# Design review: a minibinder against a Knr4/Smi1-like protein

A tryptophan on one of the target's strands was the landmark of this site, offering its broad ring to the helices of an 88-residue minibinder. The target was a Knr4/Smi1-like domain-containing protein from Luteolibacter pohnpeiensis, or possibly one domain of it. All structures and binding outcomes here were computed, and none was measured in an experiment.

Target sequence: MIRLPEIEKLGEPQQQSFREAIEFVLATPLEYFTRWMASNDLFGDDVRLASVIEWGDGQVSIGITQPWYPGVPADLRDIEQYFIHEGWQLLHDPSGHTVFFNYAFGVMAIDAVSRNCYLADYGLQPFDVILREPDENLERFLRIYPA

Starting binder: MKFKIVEEEDDRLFFFMEDGYRILHHVKPEDPAEAVIVVDKVKDYVEDEEKKALLIEYSEKAKSAPPEEREKYARKIIEVLKKVELEV

Co-folded model of the target and the binder:
Amino acid sequence: MIRLPEIEKLGEPQQQSFREAIEFVLATPLEYFTRWMASNDLFGDDVRLASVIEWGDGQVSIGITQPWYPGVPADLRDIEQYFIHEGWQLLHDPSGHTVFFNYAFGVMAIDAVSRNCYLADYGLQPFDVILREPDENLERFLRIYPA
Amino acid sequence: MKFKIVEEEDDRLFFFMEDGYRILHHVKPEDPAEAVIVVDKVKDYVEDEEKKALLIEYSEKAKSAPPEEREKYARKIIEVLKKVELEV
Repeated sequence: MIRLPEIEKLGEPQQQSFREAIEFVLATPLEYFTRWMASNDLFGDDVRLASVIEWGDGQVSIGITQPWYPGVPADLRDIEQYFIHEGWQLLHDPSGHTVFFNYAFGVMAIDAVSRNCYLADYGLQPFDVILREPDENLERFLRIYPA
Repeated sequence: MKFKIVEEEDDRLFFFMEDGYRILHHVKPEDPAEAVIVVDKVKDYVEDEEKKALLIEYSEKAKSAPPEEREKYARKIIEVLKKVELEV
């Protein structure tokens, strides 16, 4: 079983479920923020810090905002072409999910599917794709090798 | 900055901000943080002073409450937000 952080968007947990080989777990606030900074850097997103909430028990929640991108869900061919053109490599996922890896940044992208990528007049915008650096287990599972 | 409600077909709400972007907030009772964030963003644009005061009160009570009581205040915030008129 390979674990990926569970993703929260604007305070709502998004539980992403892949085939039995991949399991999502809750992200820490830092993992959550880092994922969104990667979306800004890699996809030209505009995720912004909206609020930091300090609860009475000392816990902290981080609120972010993201543009509501126009367009329609992109088909899978357009998504693949976008990622390849942007320098990502399509990986073999034995569980059958589409996984991309960016060797320049050392970041993998999972759940790059039609509901998470809109196509509009200006082009394709990924907005809810899971981004993280793979650990050693994920590297072996996905056959990510040193450049 | 102006806001409007986009969807209210269940006990959940969406808001957009007028700043050249549409910003989605999915406000639901089981996620009190989202409700508190939305209050912080919209409170200065609520024209009805009674509703404004209620939003501020419930947001502060949610932040002071133990985790198990936060949903109660989030639900109160949502009820007020459904009645707020925000201009685009």

At the start, binder Pro32, Ala33 and Arg70 lay against that tryptophan, Trp55. Binder Val36, Ile37 and Lys63 covered target Ile53, and binder Phe16 met target Trp68. Each mutant was made from the best design so far, called the parent.

## Mutant 1

Under Ala33 to Leu and Lys63 to Glu, the predicted interface became weaker. In the parent, Ala33 in helix 1 touched target Trp55, while Lys63 in helix 2 lay on target Ile53 and shared a backbone hydrogen bond with target Gly56. The mutant could not be placed reliably, so crowding by leucine or harm from the charge reversal remained guesses.

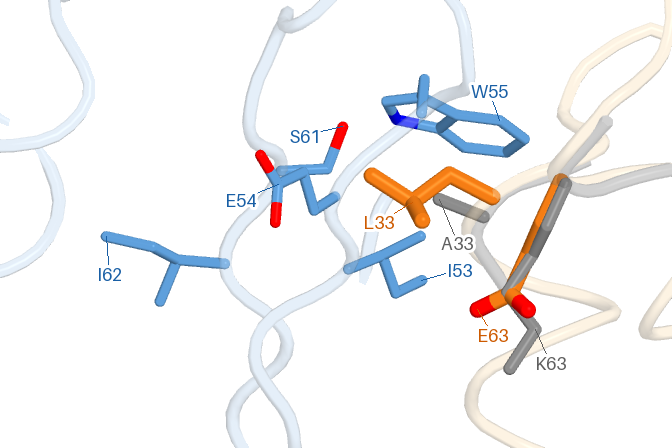
Ala33 to Leu and Lys63 to Glu laid onto the parent's pose, with old side chains gray, new ones orange and target residues, including Ile53 and Trp55, blue. Dashes in these pictures mark polar contacts in a single prediction; the text goes by what most predictions agree on, which may be fewer bonds.

## Mutant 2

Carrying Arg22 to Lys and Pro32 to Ser, the binder roughly matched the parent in predicted binding. The pose moved, and in strand 3 Lys22 paired with the backbone of target Gln66 and leaned on target Trp68, both only grazed by arginine. Binder Ser32 nearly lost target Trp55, perhaps cancelling that gain. The parent was retained.

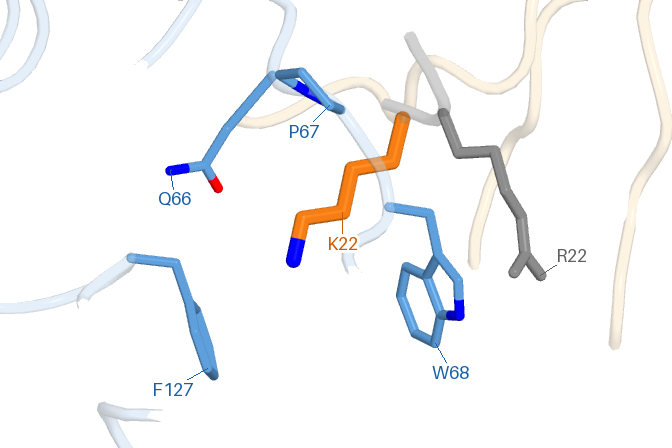
Arg22 to Lys, overlaid on the new pose, near target Gln66 and Trp68.

## Mutant 3

With Val27 to Asp and Glu34 to Trp, predicted affinity rose, and both were kept. In strand 3, Val27 had made no lasting contact, whereas Asp27 met target Tyr32, Ser61 and Ile62 and hydrogen-bonded to the last one's backbone. In the altered pose, binder His25 also paired with target Ile64. Binder Trp34 stayed off the target, so longer strand pairing was the likelier cause, although neither mutation was tested alone.

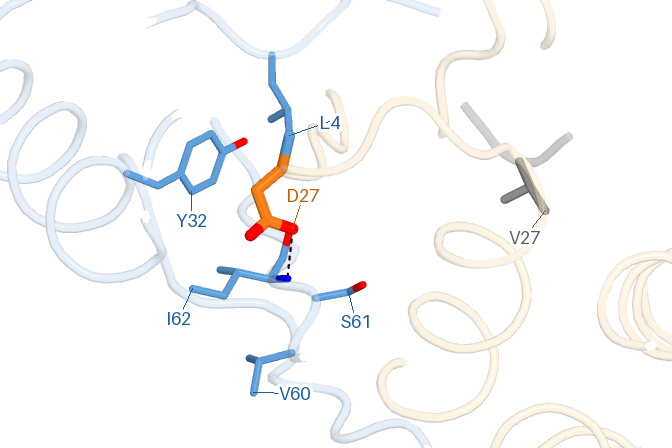
Val27 to Asp, overlaid on the new pose, near target Tyr32, Ser61 and Ile62.

## Mutant 4

For His25 to Arg with Lys41 to Ile, computed affinity was higher, giving a new parent. Binder Arg25 preserved histidine's contacts with target Trp36 and Ile64 and a hydrogen bond to target Gln66. In helix 1, Ile41 settled on target Ala50, which lysine had only brushed. A nonpolar side chain plausibly suited that methyl group better.

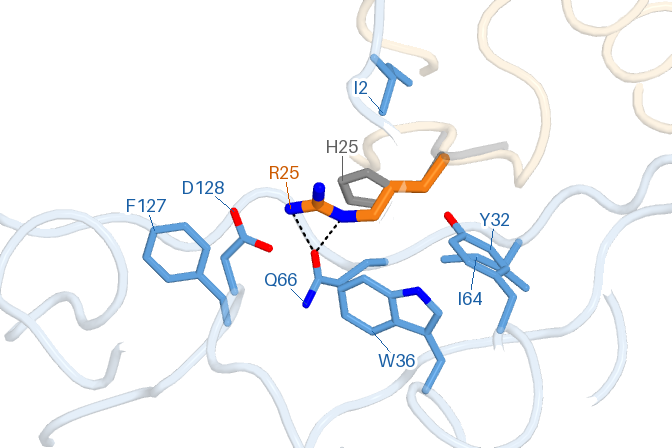
His25 to Arg among target Trp36, Ile64, Gln66 and Asp128.

## Mutant 5

Under Tyr21 to Arg and Lys28 to Pro, the modelled interface weakened. Binder Arg21 took over the salt bridge to target Asp46 from binder Arg22, and backbone pairing with target Trp68 passed from binder position 21 to Gly20. This suggested that the strand had slipped by one residue. Binder Pro28 also lost lysine's contacts with target Val60 and Ser61.

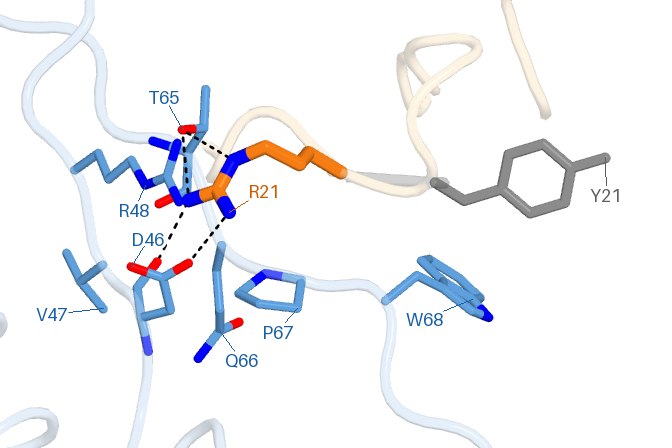
Tyr21 to Arg near target Asp46, Arg48 and Trp68.

## Mutant 6

Carrying Arg25 to Phe and Arg70 to Asp, the binder was predicted to hold the target less tightly. The pose changed, and binder Phe25 retained target Trp36 but lost the hydrogen bond to target Gln66. In helix 3, Asp70 gave up both target Trp55 and the salt bridge to target Asp57, which may have repelled it.

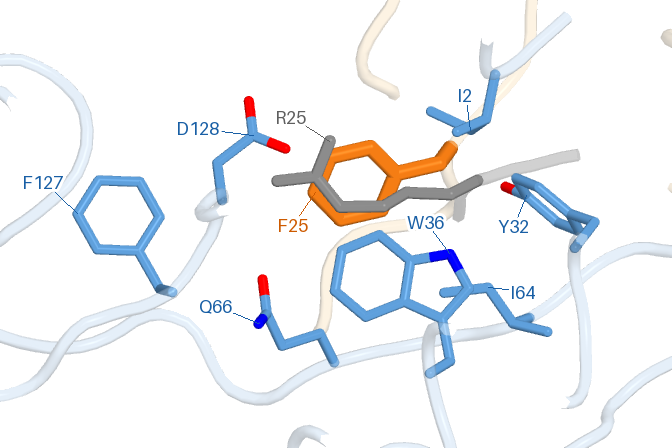
Arg25 to Phe beside target Trp36, Gln66 and Asp128.

## Mutant 7

With Lys28 to Pro and Asp31 to Gly, predicted affinity rose, and both loop mutations were carried forward. Binder Pro28 stayed on target Ser61 without lysine's hydrogen bond to target Val60, while position 31 remained out of contact. The contacts did not explain the gain, though loop shape might have. Proline's presence here pointed to Arg21 as the likelier problem in mutant 5.

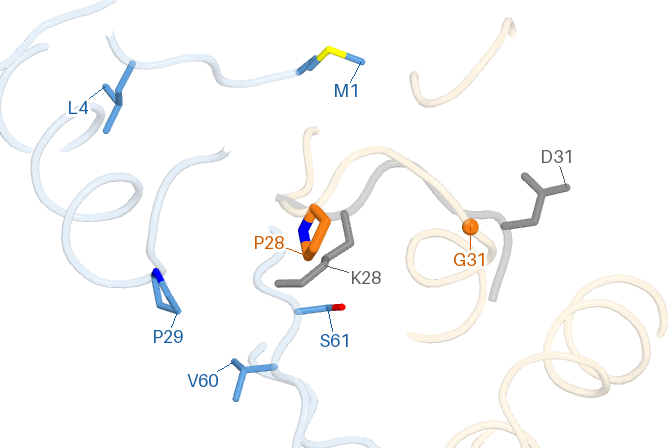
Lys28 to Pro and Asp31 to Gly near target Val60 and Ser61.

## Mutant 8

For Leu24 to Asn with Glu30 to Ala, computed affinity was lower than the parent's. Binder position 24 only skimmed target Ile64 in either form, and loop position 30 held no contact. The interface offered no explanation, but asparagine generally favors strands less than leucine does.

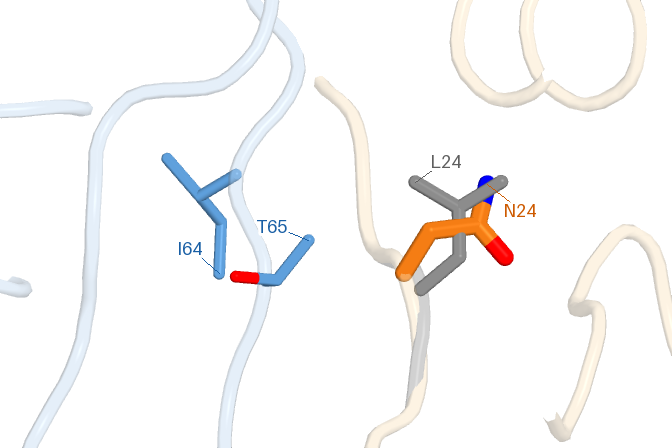
Leu24 to Asn beside target Ile64 and Thr65.

## Mutant 9

Under Phe14 to Leu and Phe15 to Tyr, the predicted interface became weaker. In strand 2, Leu14 still reached target Trp68, but Tyr15 lost phenylalanine's contact with target Thr65. Either the added hydroxyl or the smaller leucine could have disturbed the strand's packing.

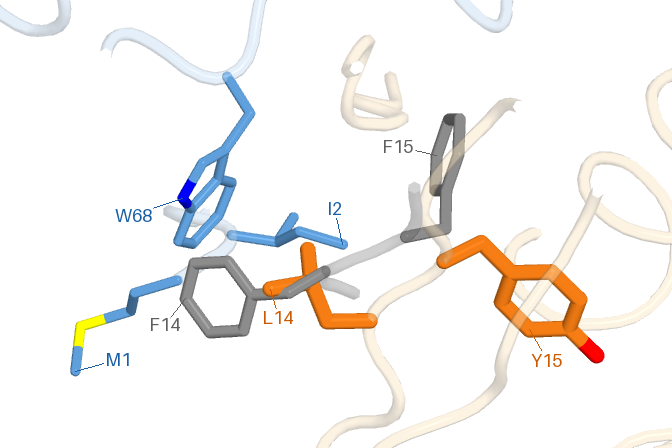
Phe14 to Leu and Phe15 to Tyr, overlaid on the new pose, near target Trp68.

## Mutant 10

Carrying Phe14 to Leu and Asp27 to Glu, the binder formed a weaker modelled interaction. Binder Leu14 kept target Trp68, and binder Glu27 kept target Tyr32 and the pairing with target Ile62, leaving no visible cause. Leu14 had now appeared in two setbacks, though never alone.

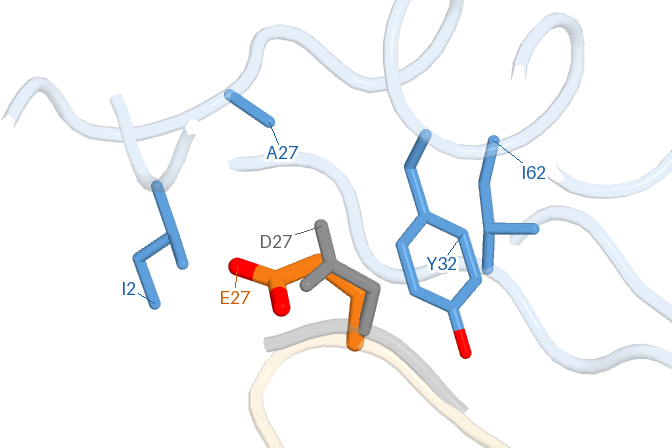
Asp27 to Glu near target Tyr32 and Ile62.

## Mutant 11

With Tyr21 to Asp and Arg70 to Gln, expected affinity rose, and this mutant became the parent. Binder Asp21 maintained the backbone bond to target Trp68, and binder Gln70 stayed on target Trp55 without the salt bridge to target Asp57. Binder Phe16 replaced Phe14 against target Trp68, binder Glu18 replaced Asp19 opposite target Arg48, and binder Leu24 reached target Gly63. The benefit may have come from this wider resettling.

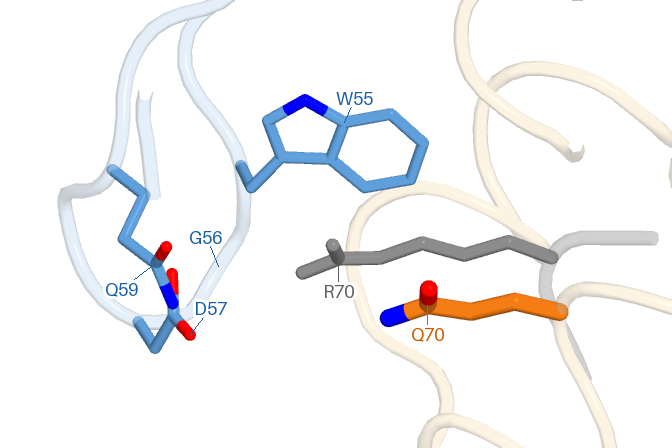
Arg70 to Gln beside target Trp55 and Asp57.

## Mutant 12

For Asp21 to Glu with Arg22 to Lys, predicted affinity was far lower. Binder Glu21 still paired with target Trp68. Binder Arg22, however, had formed a salt bridge to target Asp46 and hydrogen bonds to target Thr65, which Lys22 lost, probably because one amine cannot replace a guanidinium's spread of donors. Lysine had been tolerated in mutant 2, before this network existed.

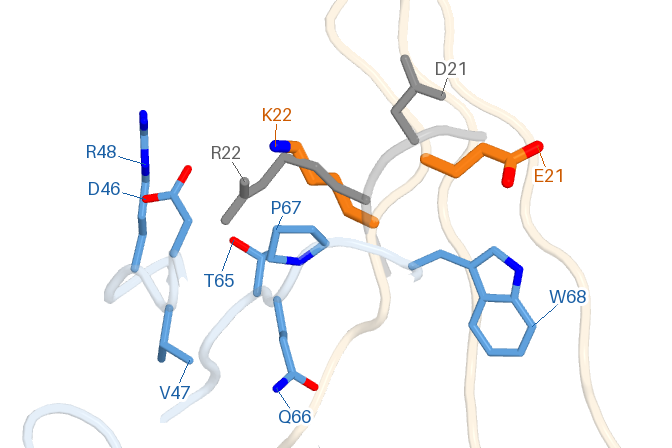
Asp21 to Glu and Arg22 to Lys near target Asp46, Thr65 and Trp68.

## Mutant 13

Under Ala62 to Trp and Gln70 to Val, the computed interface became much weaker. Ala62 in helix 2 had sat at the edge of target Trp55, with binder Gln70 resting on that residue. No dependable pose emerged, so crowding by tryptophan and valine's poor fit in helices were only possibilities.

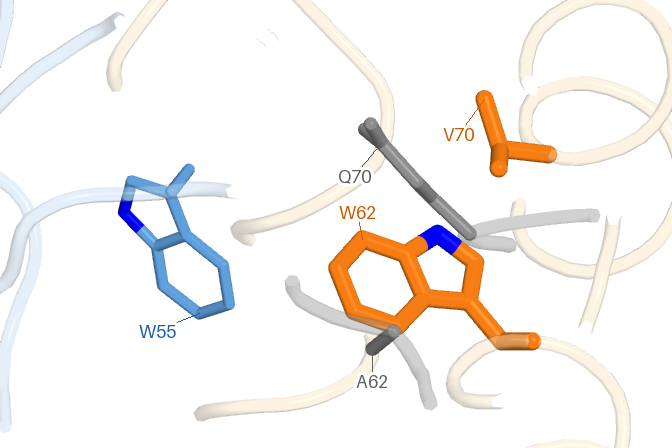
Ala62 to Trp and Gln70 to Val around target Trp55.

## Mutant 14

Carrying Asp21 to Asn and His26 to Phe, the binder was predicted to bind about as well as the parent, which stayed in place. Binder Asn21 kept the backbone bond to target Trp68, suggesting that the charge was dispensable. Either ring at binder position 26 only grazed target Tyr32, Ile62 and Gly63.

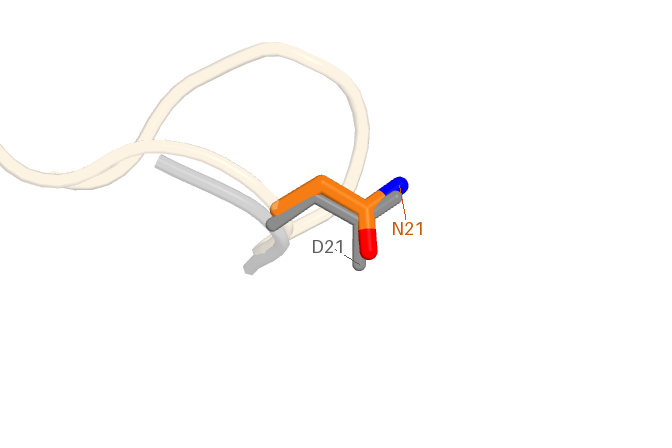
Asp21 to Asn, with no target residue near enough to draw.

## Mutant 15

With Pro28 to Gln and Ala33 to Tyr, modelled affinity fell sharply. Two marginal contacts became firm, as binder Gln28 hydrogen-bonded to target Ser61 and binder Tyr33 lay on target Trp55. Yet binder Leu24 and Ile37 left target Gly63, and binder Glu18 lost target Arg48. The larger side chains may have spoiled the fit elsewhere.

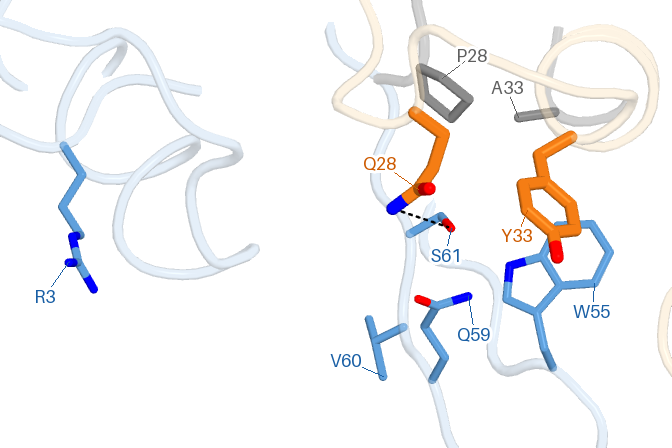
Pro28 to Gln and Ala33 to Tyr near target Trp55 and Ser61.

## Mutant 16

For Ile37 to Val with Ile41 to Arg, predicted affinity was lower. In helix 1, Val37 still met target Gly63, but Arg41 hardly reached target Ala50. Lysine had behaved similarly, consistent with a nonpolar preference there.

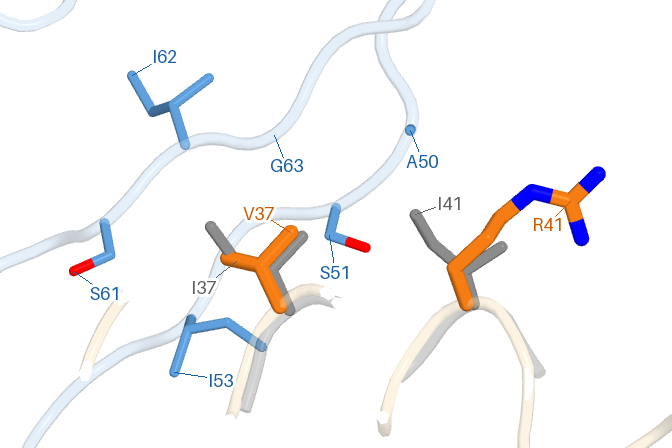
Ile37 to Val and Ile41 to Arg near target Ala50 and Gly63.

## Mutant 17

Under Asp21 to Phe and Leu24 to Tyr, the predicted interface weakened greatly. Binder Phe21 touched target Thr65 and lost the backbone bond to target Trp68, while binder position 24 exchanged target Gly63 for target Trp36. These new partners suggested that the two rings had unseated strand 3.

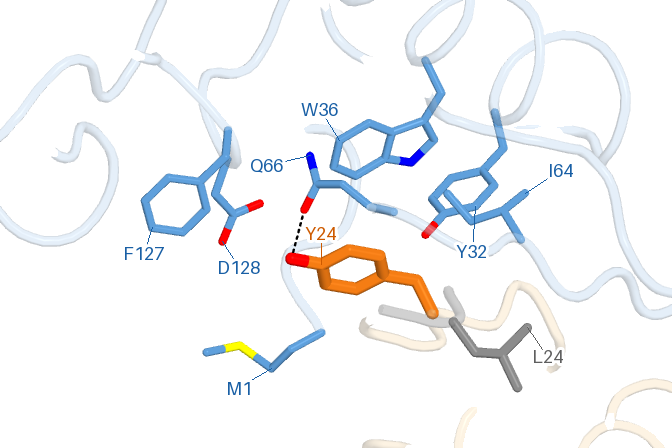
Leu24 to Tyr, overlaid on the new pose, near target Trp36 and Ile64.

## Mutant 18

Carrying Met17 to Tyr and Pro28 to Asp, the binder formed a weaker computed interaction. In strand 2, Tyr17 lost methionine's contact with target Thr65, perhaps because a rigid ring fitted less easily. Binder Asp28 lost proline's faint contacts with target Arg3 and Ser61, and binder Glu18 again lost its salt bridge to target Arg48.

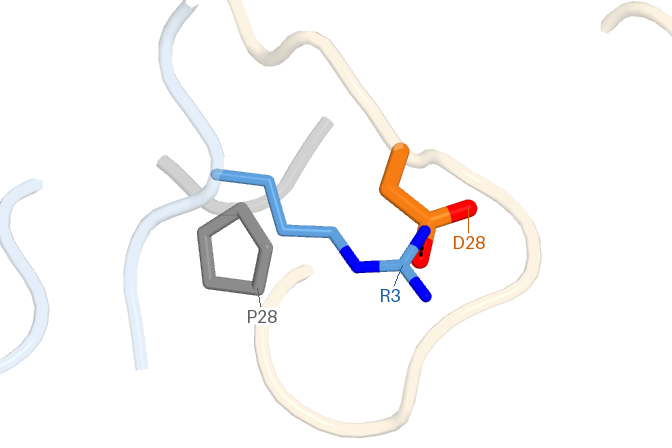
Pro28 to Asp, overlaid on the new pose, near target Arg3.

## What this target wants

Mutant 11 was the best design, with far better predicted binding than the start. It carried Tyr21 to Asp, His25 to Arg, Val27 to Asp, Lys28 to Pro, Asp31 to Gly, Glu34 to Trp, Lys41 to Ile and Arg70 to Gln.

Final binder: MKFKIVEEEDDRLFFFMEDGDRILRHDPPEGPAWAVIVVDIVKDYVEDEEKKALLIEYSEKAKSAPPEEQEKYARKIIEVLKKVELEV

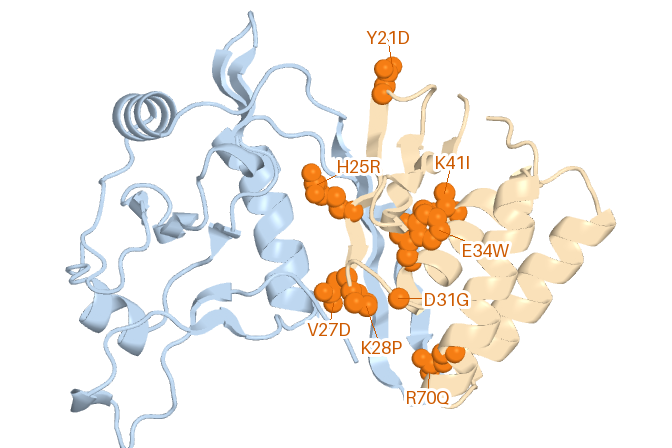
The final complex, with the target pale blue, the binder pale orange and side chains changed from the start as orange spheres.

The predictions favored a binder strand whose positions 21, 23, 25 and 27 paired with the backbone of target Trp68, Gln66, Ile64 and Ile62. Along it, they preferred a small polar residue at 21, arginine at 22 for target Asp46 and Thr65, and leucine at 24 over target Gly63. Arginine suited position 25, lying on target Trp36 and bridging to target Asp128, and aspartate suited 27, beside the target's amino terminus.

Around that strand, the favored binder placed Phe16 on target Trp68, Met17 on target Thr65, Glu18 opposite target Arg48 and Ile41 on target Ala50, with proline at loop position 28. Binder Val36, Lys63 and Gln70 covered the patch formed by target Ile53 and Trp55.

Mutations came in pairs, so individual warnings remained inferences. The predictions argued against lysine at binder position 22 once the arginine network had formed, arginine at 21, a charge at 41, acids at 63 or 70, and bulkier residues at 24, 33 or 62.